Biochemist: The target is Gp085 from Pepyhexavirus: MTDTLYLKEVFVGDTHQFAWLYATNTMNAESTPFPTEDEMITHVVGVFRDELFDENKLVVEATEEQREKLAVEYQKQFGVVDIPVDPPVEDEVPTVEPT

The starting nanobody, numbered sequentially along its chain, is: QVQLQESGGGLVQPGGSLRLSCAASGDFDSVFLVGWYRQAPGHQRELVAVKRNQDREFYTESVKGRFTISRDNARKMVYLQMNSLKPEDTAVYYCNAILLVSSGGDLEDYSYWGQGTQVTVSS

Folding the sequences together gives this model.
Amino acid sequence: MTDTLYLKEVFVGDTHQFAWLYATNTMNAESTPFPTEDEMITHVVGVFRDELFDENKLVVEATEEQREKLAVEYQKQFGVVDIPVDPPVEDEVPTVEPT
Amino acid sequence: QVQLQESGGGLVQPGGSLRLSCAASGDFDSVFLVGWYRQAPGHQRELVAVKRNQDREFYTESVKGRFTISRDNARKMVYLQMNSLKPEDTAVYYCNAILLVSSGGDLEDYSYWGQGTQVTVSS
Repeated sequence: MTDTLYLKEVFVGDTHQFAWLYATNTMNAESTPFPTEDEMITHVVGVFRDELFDENKLVVEATEEQREKLAVEYQKQFGVVDIPVDPPVEDEVPTVEPT
Repeated sequence: QVQLQESGGGLVQPGGSLRLSCAASGDFDSVFLVGWYRQAPGHQRELVAVKRNQDREFYTESVKGRFTISRDNARKMVYLQMNSLKPEDTAVYYCNAILLVSSGGDLEDYSYWGQGTQVTVSS
């Protein structure tokens, strides 16, 4: 029963824009449209910073490219040296949480 | 549904301070985010600050350390304290609320806006 964040594309007239949709079990909230993906990414990091990288709190439905943008933007906004989780060599131990 | 009304704008010298207020009426308990946006002439409206409940705030880079958003749920108020104001902060400032709405309900707006209040920073 984990909340989900969707990063989605929308059209405002002829303009391709970006929005997030936050969904709980029964309730939704959707952002206003952003002119660029980077503006949406910036807003998402600001709003969801505490749960964005904790799958037990928030499932993020995003492309790998978007996930990389989220991580870069998080470091930019908060200055935390949160070692990016490069995909480790996946031998035997799954990586569940970043350090 | 909520209705939002801003106040507190005005003319101030560079380095000065202003406190914007946003009074909400209606279903403030359904509000997921409160925020302040601003729009200067000839520019798109831009995000200034947002706040989830009491403890999660975001500020655009140009206002960090100078502006503080706050939310008083009991009084249904949202505030923007603006310190160390600069001429580039000149804009109409809009209060915004994004609501949590039932996923199975009718098509409703998630987003509600005030009418705006002018802030002018000039010598």

Structural biologist: Every structure and binding effect here is inferred by computation, not observed.

Biochemist: The first round gives the nanobody leucine in place of Phe58, glycine in place of Val101 and aspartate in place of Ser102. What happens?

Structural biologist: Phe58 packs against target Thr42, Gly46 and Gln77, Val101 shares a backbone hydrogen bond with target Asn28, and Ser102 grazes target Thr26 and Met27. The combination is predicted to be very harmful. No reliable pose emerges, so the starting design remains the baseline.

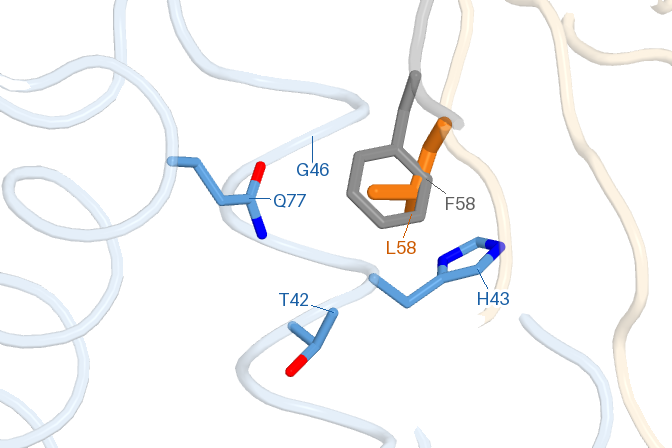
Leucine in place of Phe58 near Thr42, Gly46 and Gln77, with old side chains gray, new ones orange and target residues blue. Here and below, any dashes link polar atoms that lie close in one sampled model; the description keeps to bonds found in a majority of the models.

Biochemist: What about tyrosine in place of Val50, Val101 and Ser111?

Structural biologist: Val50 brushes target His43 and Val47, Val101 bonds to target Asn28, and Ser111 skims target Thr32. This is a far poorer predicted binder, with no dependable pose. One of the rings may crowd the interface.

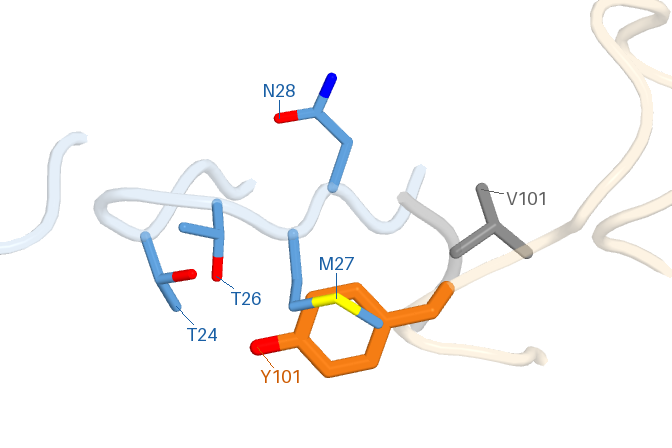
Tyrosine in place of Val101, overlaid on the baseline pose near target Met27 and Asn28.

Biochemist: And phenylalanine in place of Leu33, aspartate in place of Phe58 and leucine in place of Tyr110?

Structural biologist: Leu33 rests on target Trp20 and Val47, Phe58 on the target's Thr42 helix, and Tyr110 on the target's Asn28–Glu30 strand. The predicted harm is large and the pose uncertain, perhaps because three packing surfaces change together.

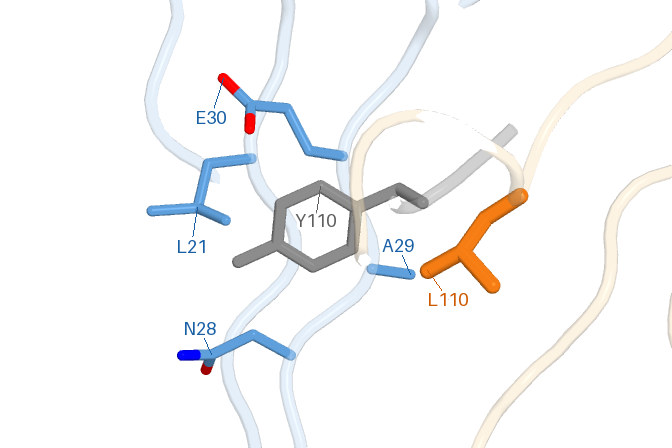
Leucine in place of Tyr110 beside target Asn28, Ala29 and Glu30.

Biochemist: Tyrosine in place of Ile98, with glycine in place of Tyr110?

Structural biologist: In CDR3, Ile98 lightly touches target Ala29 through Thr32, beside the strand Tyr110 covers. The pair is predicted to be very harmful. No pose is trustworthy; the new ring apparently cannot compensate for the lost one.

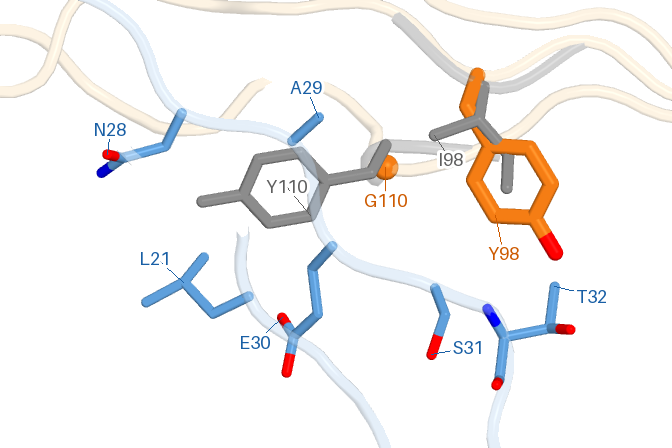
Tyrosine in place of Ile98 and glycine in place of Tyr110, overlaid on the baseline pose along target Asn28–Thr32.

Biochemist: Asparagine in place of Arg52 and isoleucine in place of Leu100?

Structural biologist: Arg52, in CDR2, forms a salt bridge with target Glu51, hydrogen-bonds to target Val47's backbone and packs on Val47 and Phe48. Leu100 contacts target Tyr22 and Met27–Ala29. The result is a much poorer predicted binder, without a clear pose. Asparagine lacks arginine's reach and charge, which may matter.

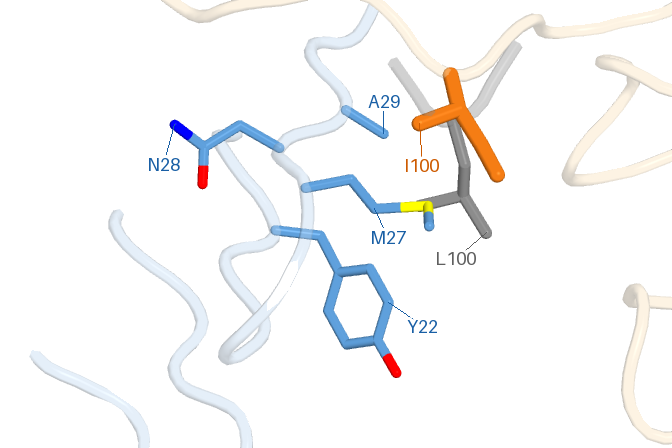
Isoleucine in place of Leu100 near target Tyr22, Met27 and Ala29.

Biochemist: Aspartate in place of Phe58, phenylalanine in place of Leu99 and tryptophan in place of Tyr110?

Structural biologist: Leu99 grazes target Asn28 and Ala29, while the two aromatics cover the target's helix and strand. These replacements are predicted to be very harmful, leaving the pose unresolved. Aspartate may be costly to bury where a ring lay.

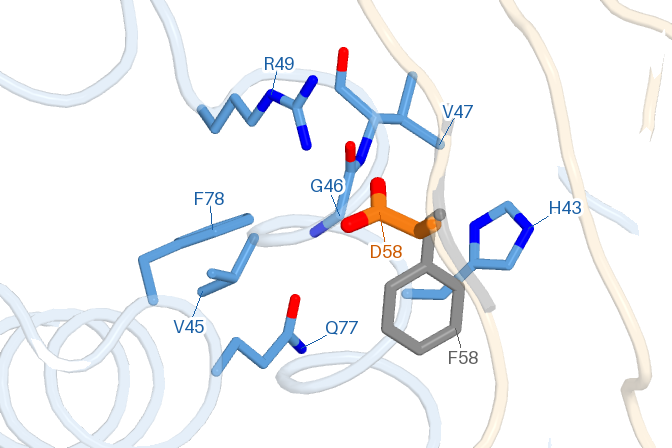
Aspartate in place of Phe58, overlaid on the baseline pose near target His43, Gly46 and Gln77.

Biochemist: Threonine in place of Arg56, lysine in place of Leu99 and glutamine in place of Ser103?

Structural biologist: Arg56 forms a salt bridge with target Asp50, Leu99 is peripheral, and Ser103 hydrogen-bonds to target Thr26's backbone. This better predicted binder becomes the baseline. Thr56 packs on target Val47, Lys99 stays peripheral, and Gln103 adds hydrogen bonds to target Thr24, Met27 and Asn28. These gains may outweigh losing the salt bridge and Leu100's contact with target Ala29.

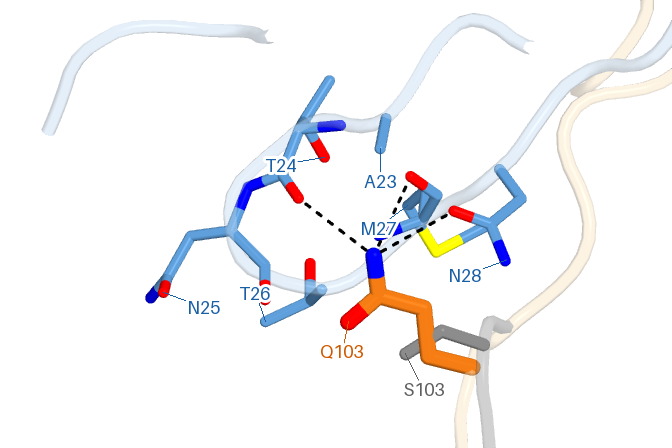
Glutamine in place of Ser103 beside target Thr24–Asn28.

Biochemist: Threonine in place of Arg52, alanine in place of Thr56 and lysine in place of Asn96?

Structural biologist: Arg52 pairs with target Glu51, Thr56 leans on target Val47, and Asn96 hardly reaches target Thr32. The variant is a far poorer predicted binder. It lacks a credible pose, plausibly because CDR2 loses two holds.

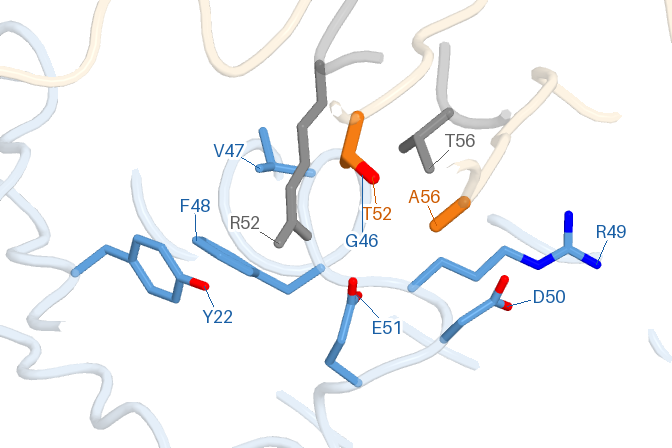
Threonine in place of Arg52 and alanine in place of Thr56 near target Val47 and Glu51.

Biochemist: Valine in place of Arg52 and histidine in place of Tyr110?

Structural biologist: The arginine engages target Val47, Phe48 and Glu51, and the tyrosine covers target Asn28–Glu30. Together the replacements are predicted to be very harmful. The pose is uncertain, and valine cannot supply a salt bridge.

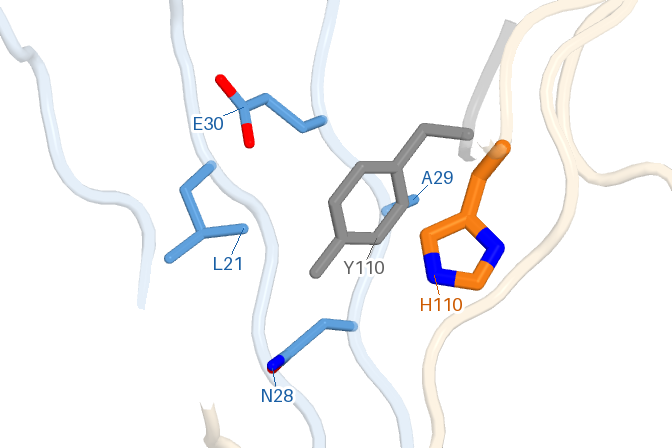
Histidine in place of Tyr110, overlaid on the baseline pose near target Asn28–Glu30.

Biochemist: Serine in place of Val50 and serine in place of Gln103?

Structural biologist: Val50 only brushes target His43 and Val47, whereas Gln103 bonds along target Thr24–Asn28. The pair is predicted to be helpful and joins the baseline. Ser50 packs against and hydrogen-bonds to target His43, which Phe58 now contacts too. Ser103 keeps only its bonds to target Thr26, so the likelier benefit is giving the histidine a small polar partner.

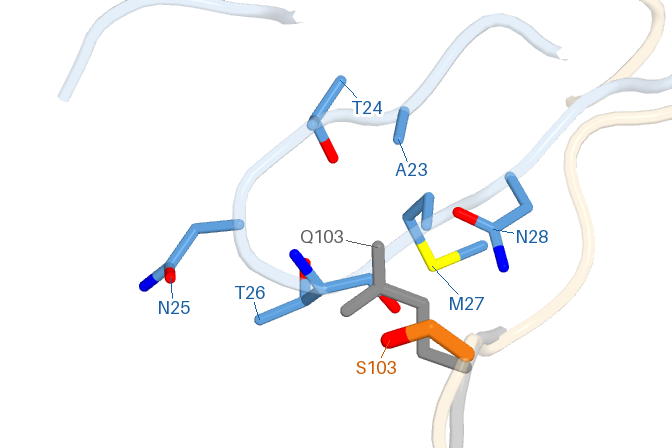
Serine in place of Gln103 beside target Thr24–Asn28.

Biochemist: Tyrosine in place of Val101 and glutamate in place of Asp109?

Structural biologist: Val101 has its backbone bond to target Asn28; Asp109 has no steady partner. This is predicted to be harmless but no real gain, so the baseline stays. Tyr101 keeps the bond, packs on Asn28 and hydrogen-bonds to target Glu30, while Glu109 remains unengaged. Packing lost by the nanobody's Thr56, Ile98 and Leu100 may offset that.

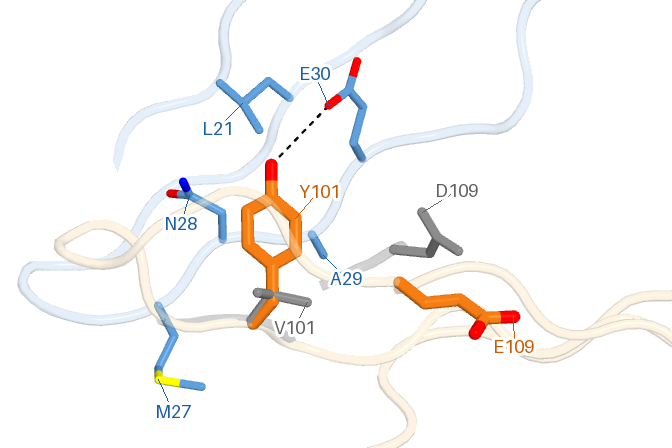
Tyrosine in place of Val101 and glutamate in place of Asp109 near target Asn28 and Glu30.

Biochemist: Aspartate in place of Leu33, valine in place of Thr56 and tryptophan in place of Ser102?

Structural biologist: Leu33 touches target Trp20 and shares Val47 with Thr56; Ser102 skims target Thr26 and Met27. Out comes a much poorer predicted binder with no settled pose. A charge probably suits Leu33's hydrophobic surroundings badly.

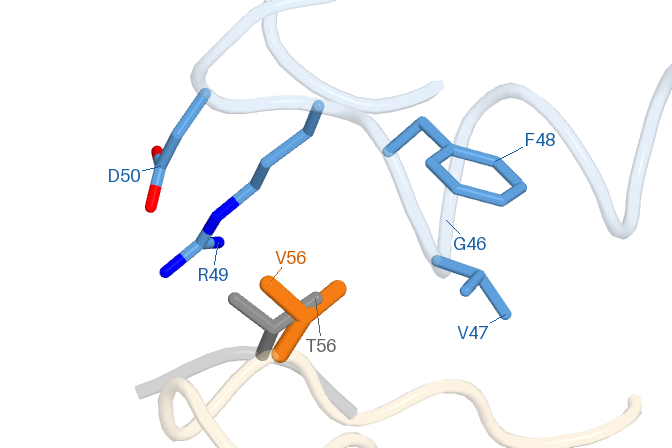
Valine in place of Thr56, overlaid on the baseline pose near target Val47 and Arg49.

Biochemist: Glycine in place of Phe32 and serine in place of Phe58?

Structural biologist: Phe32, in CDR1, nestles among target Trp20, Tyr22, Ala29 and Phe48, and Phe58 lies on target Thr42 and His43. Removing both rings is predicted to be very harmful. No convincing pose remains, presumably because so much nonpolar packing disappears.

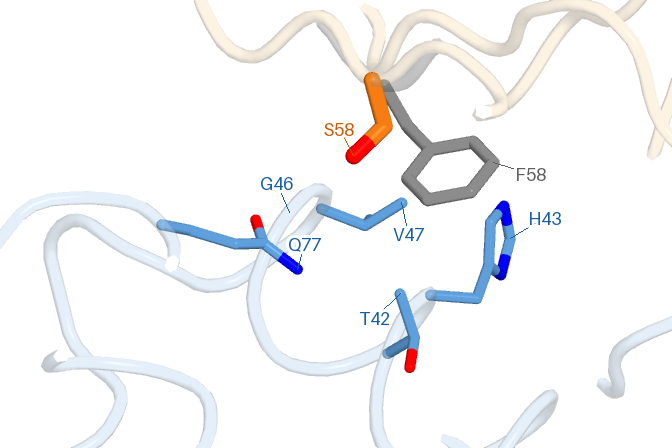
Serine in place of Phe58, overlaid on the baseline pose near target Thr42 and His43.

Biochemist: Serine in place of Arg52 and threonine in place of Ser103?

Structural biologist: Arg52 holds target Val47, Phe48 and Glu51, and Ser103 bonds to target Thr26. This is a poorer predicted binder. Ser52 merely grazes Val47, while Thr103 keeps its bonds and adds packing on target Thr26–Asn28. Losing the arginine's interactions seems the likelier cause.

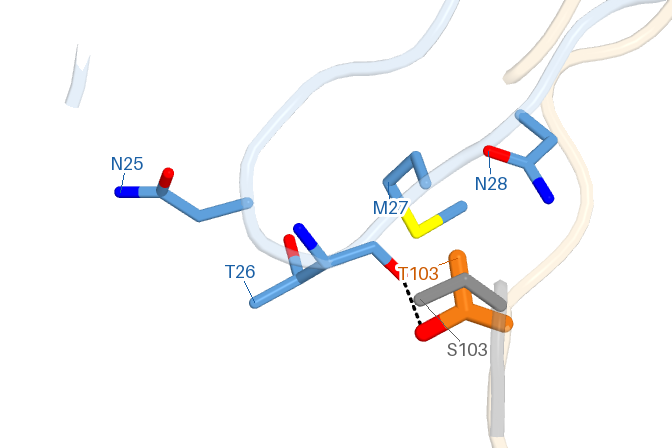
Threonine in place of Ser103 beside target Thr26–Asn28.

Biochemist: Tyrosine in place of Phe32, leucine in place of Arg52 and aspartate in place of Tyr110?

Structural biologist: These occupy the target's aromatic patch, its Glu51 site and its Asn28–Glu30 strand, respectively. The set is predicted to be very harmful, with no reliable pose. The salt bridge is forfeited, and Asp110 might repel target Glu30.

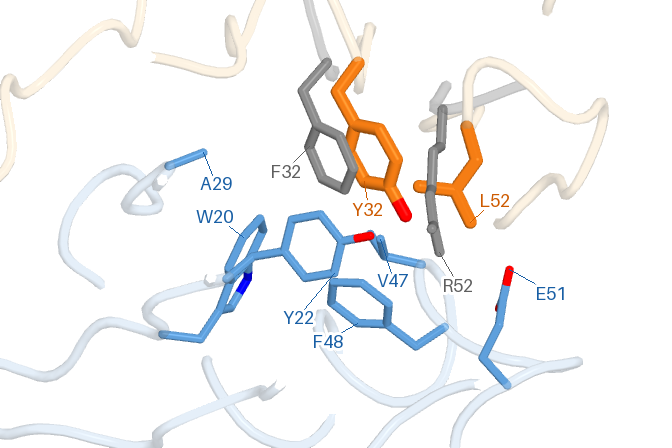
Tyrosine in place of Phe32 and leucine in place of Arg52 near target Trp20, Phe48 and Glu51.

Biochemist: Valine in place of Phe32, and histidine in place of both Val101 and Ser111?

Structural biologist: Phe32 fills the aromatic patch, Val101 bonds to target Asn28, and Ser111 now hydrogen-bonds to target Thr32. This makes a far poorer predicted binder whose pose is unclear. Valine may be too small for the patch.

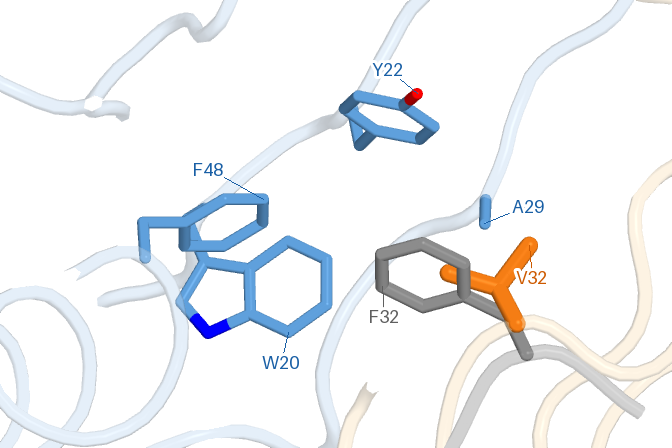
Valine in place of Phe32 among target Trp20, Tyr22, Ala29 and Phe48.

Biochemist: Proline in place of Leu100 and alanine in place of Ser103?

Structural biologist: Leu100 packs on target Tyr22 and Met27, and Ser103 bonds twice to target Thr26. The predicted harm is large. Pro100 retains only Met27, and Ala103 keeps its backbone bond but lacks the hydroxyl for the other. Proline may also distort CDR3.

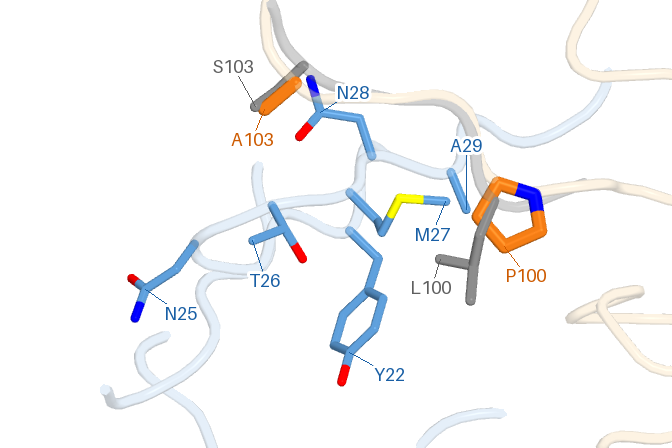
Proline in place of Leu100 and alanine in place of Ser103 near target Tyr22, Thr26 and Met27.

Biochemist: Valine in place of Leu33, and leucine in place of both Val101 and Tyr110?

Structural biologist: Leu33 spans target Trp20 and Val47; the other two engage target Asn28–Glu30. The variant is a much poorer predicted binder. Leu101 keeps the backbone bond, but Val33 loses Trp20 and Leu110 reaches only Glu30. CDR2 also sheds packing, suggesting a looser fit overall.

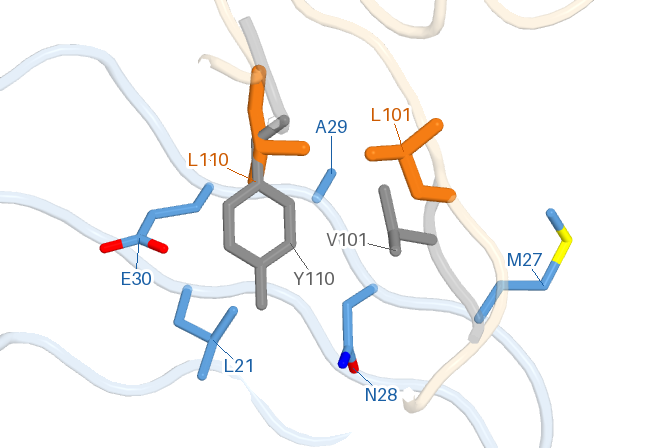
Leucine in place of Val101 and Tyr110 beside target Asn28–Glu30.

Biochemist: Aspartate in place of Gln54, tyrosine in place of Val101 and asparagine in place of Ser111?

Structural biologist: Gln54 has no steady partner, Val101 bonds to target Asn28, and Ser111 to target Thr32. The trio is predicted to be helpful and is kept. Asp54 stays unengaged, Tyr101 adds packing on Asn28, and Asn111 preserves the Thr32 bond. The nanobody's Glu57 regains a backbone bond to target Arg49, while Ile98, Leu100 and Tyr110 lose some packing. Since Tyr101 brought no gain alongside Glu109, the contacts leave the improvement partly unexplained.

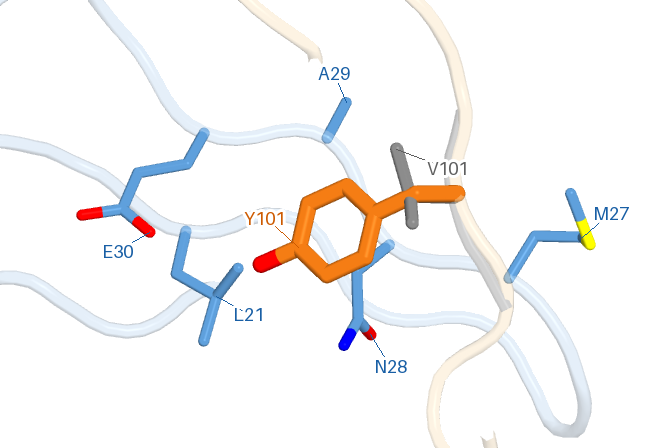
Tyrosine in place of Val101 near target Asn28 and Glu30.

Biochemist: Which design is best overall?

Structural biologist: That last one, a far better predicted binder than the start, with a confidently modelled interface. It carries Ser50, Asp54, Thr56, Lys99, Tyr101 and Asn111: QVQLQESGGGLVQPGGSLRLSCAASGDFDSVFLVGWYRQAPGHQRELVASKRNDDTEFYTESVKGRFTISRDNARKMVYLQMNSLKPEDTAVYYCNAIKLYSSGGDLEDYNYWGQGTQVTVSS

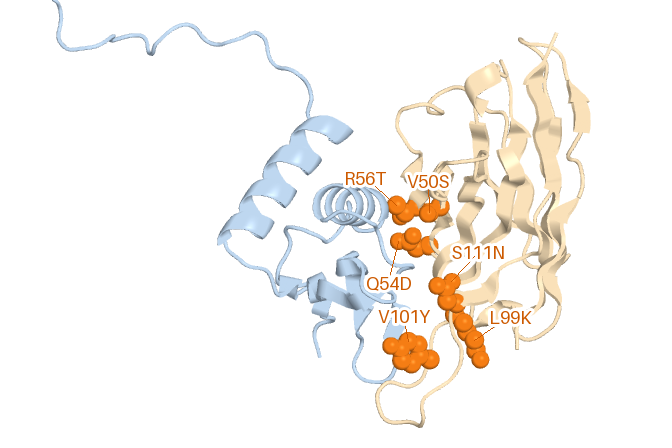
The final complex, target pale blue and nanobody pale orange, with side chains differing from the start as orange spheres.

Biochemist: What does this target want from a binder?

Structural biologist: The predictions favor hydrophobic Phe32 and Leu33 against the target's patch around Trp20, Val47 and Phe48. In CDR2 they favor long, positive Arg52 for target Glu51, small polar Ser50 and aromatic Phe58 around target His43, and compact Thr56 against target Val47. In CDR3 they favor backbone bonds from positions 101 and 103 to target Asn28 and Thr26, supported by Leu100's packing, Tyr110's ring and a polar residue at 111 for target Thr32.

Because replacements always come in groups, individual roles remain inferences. Still, the predictions argue against replacing Arg52, shrinking or charging the packing residues at 32, 33, 58 and 110, or putting proline at 100.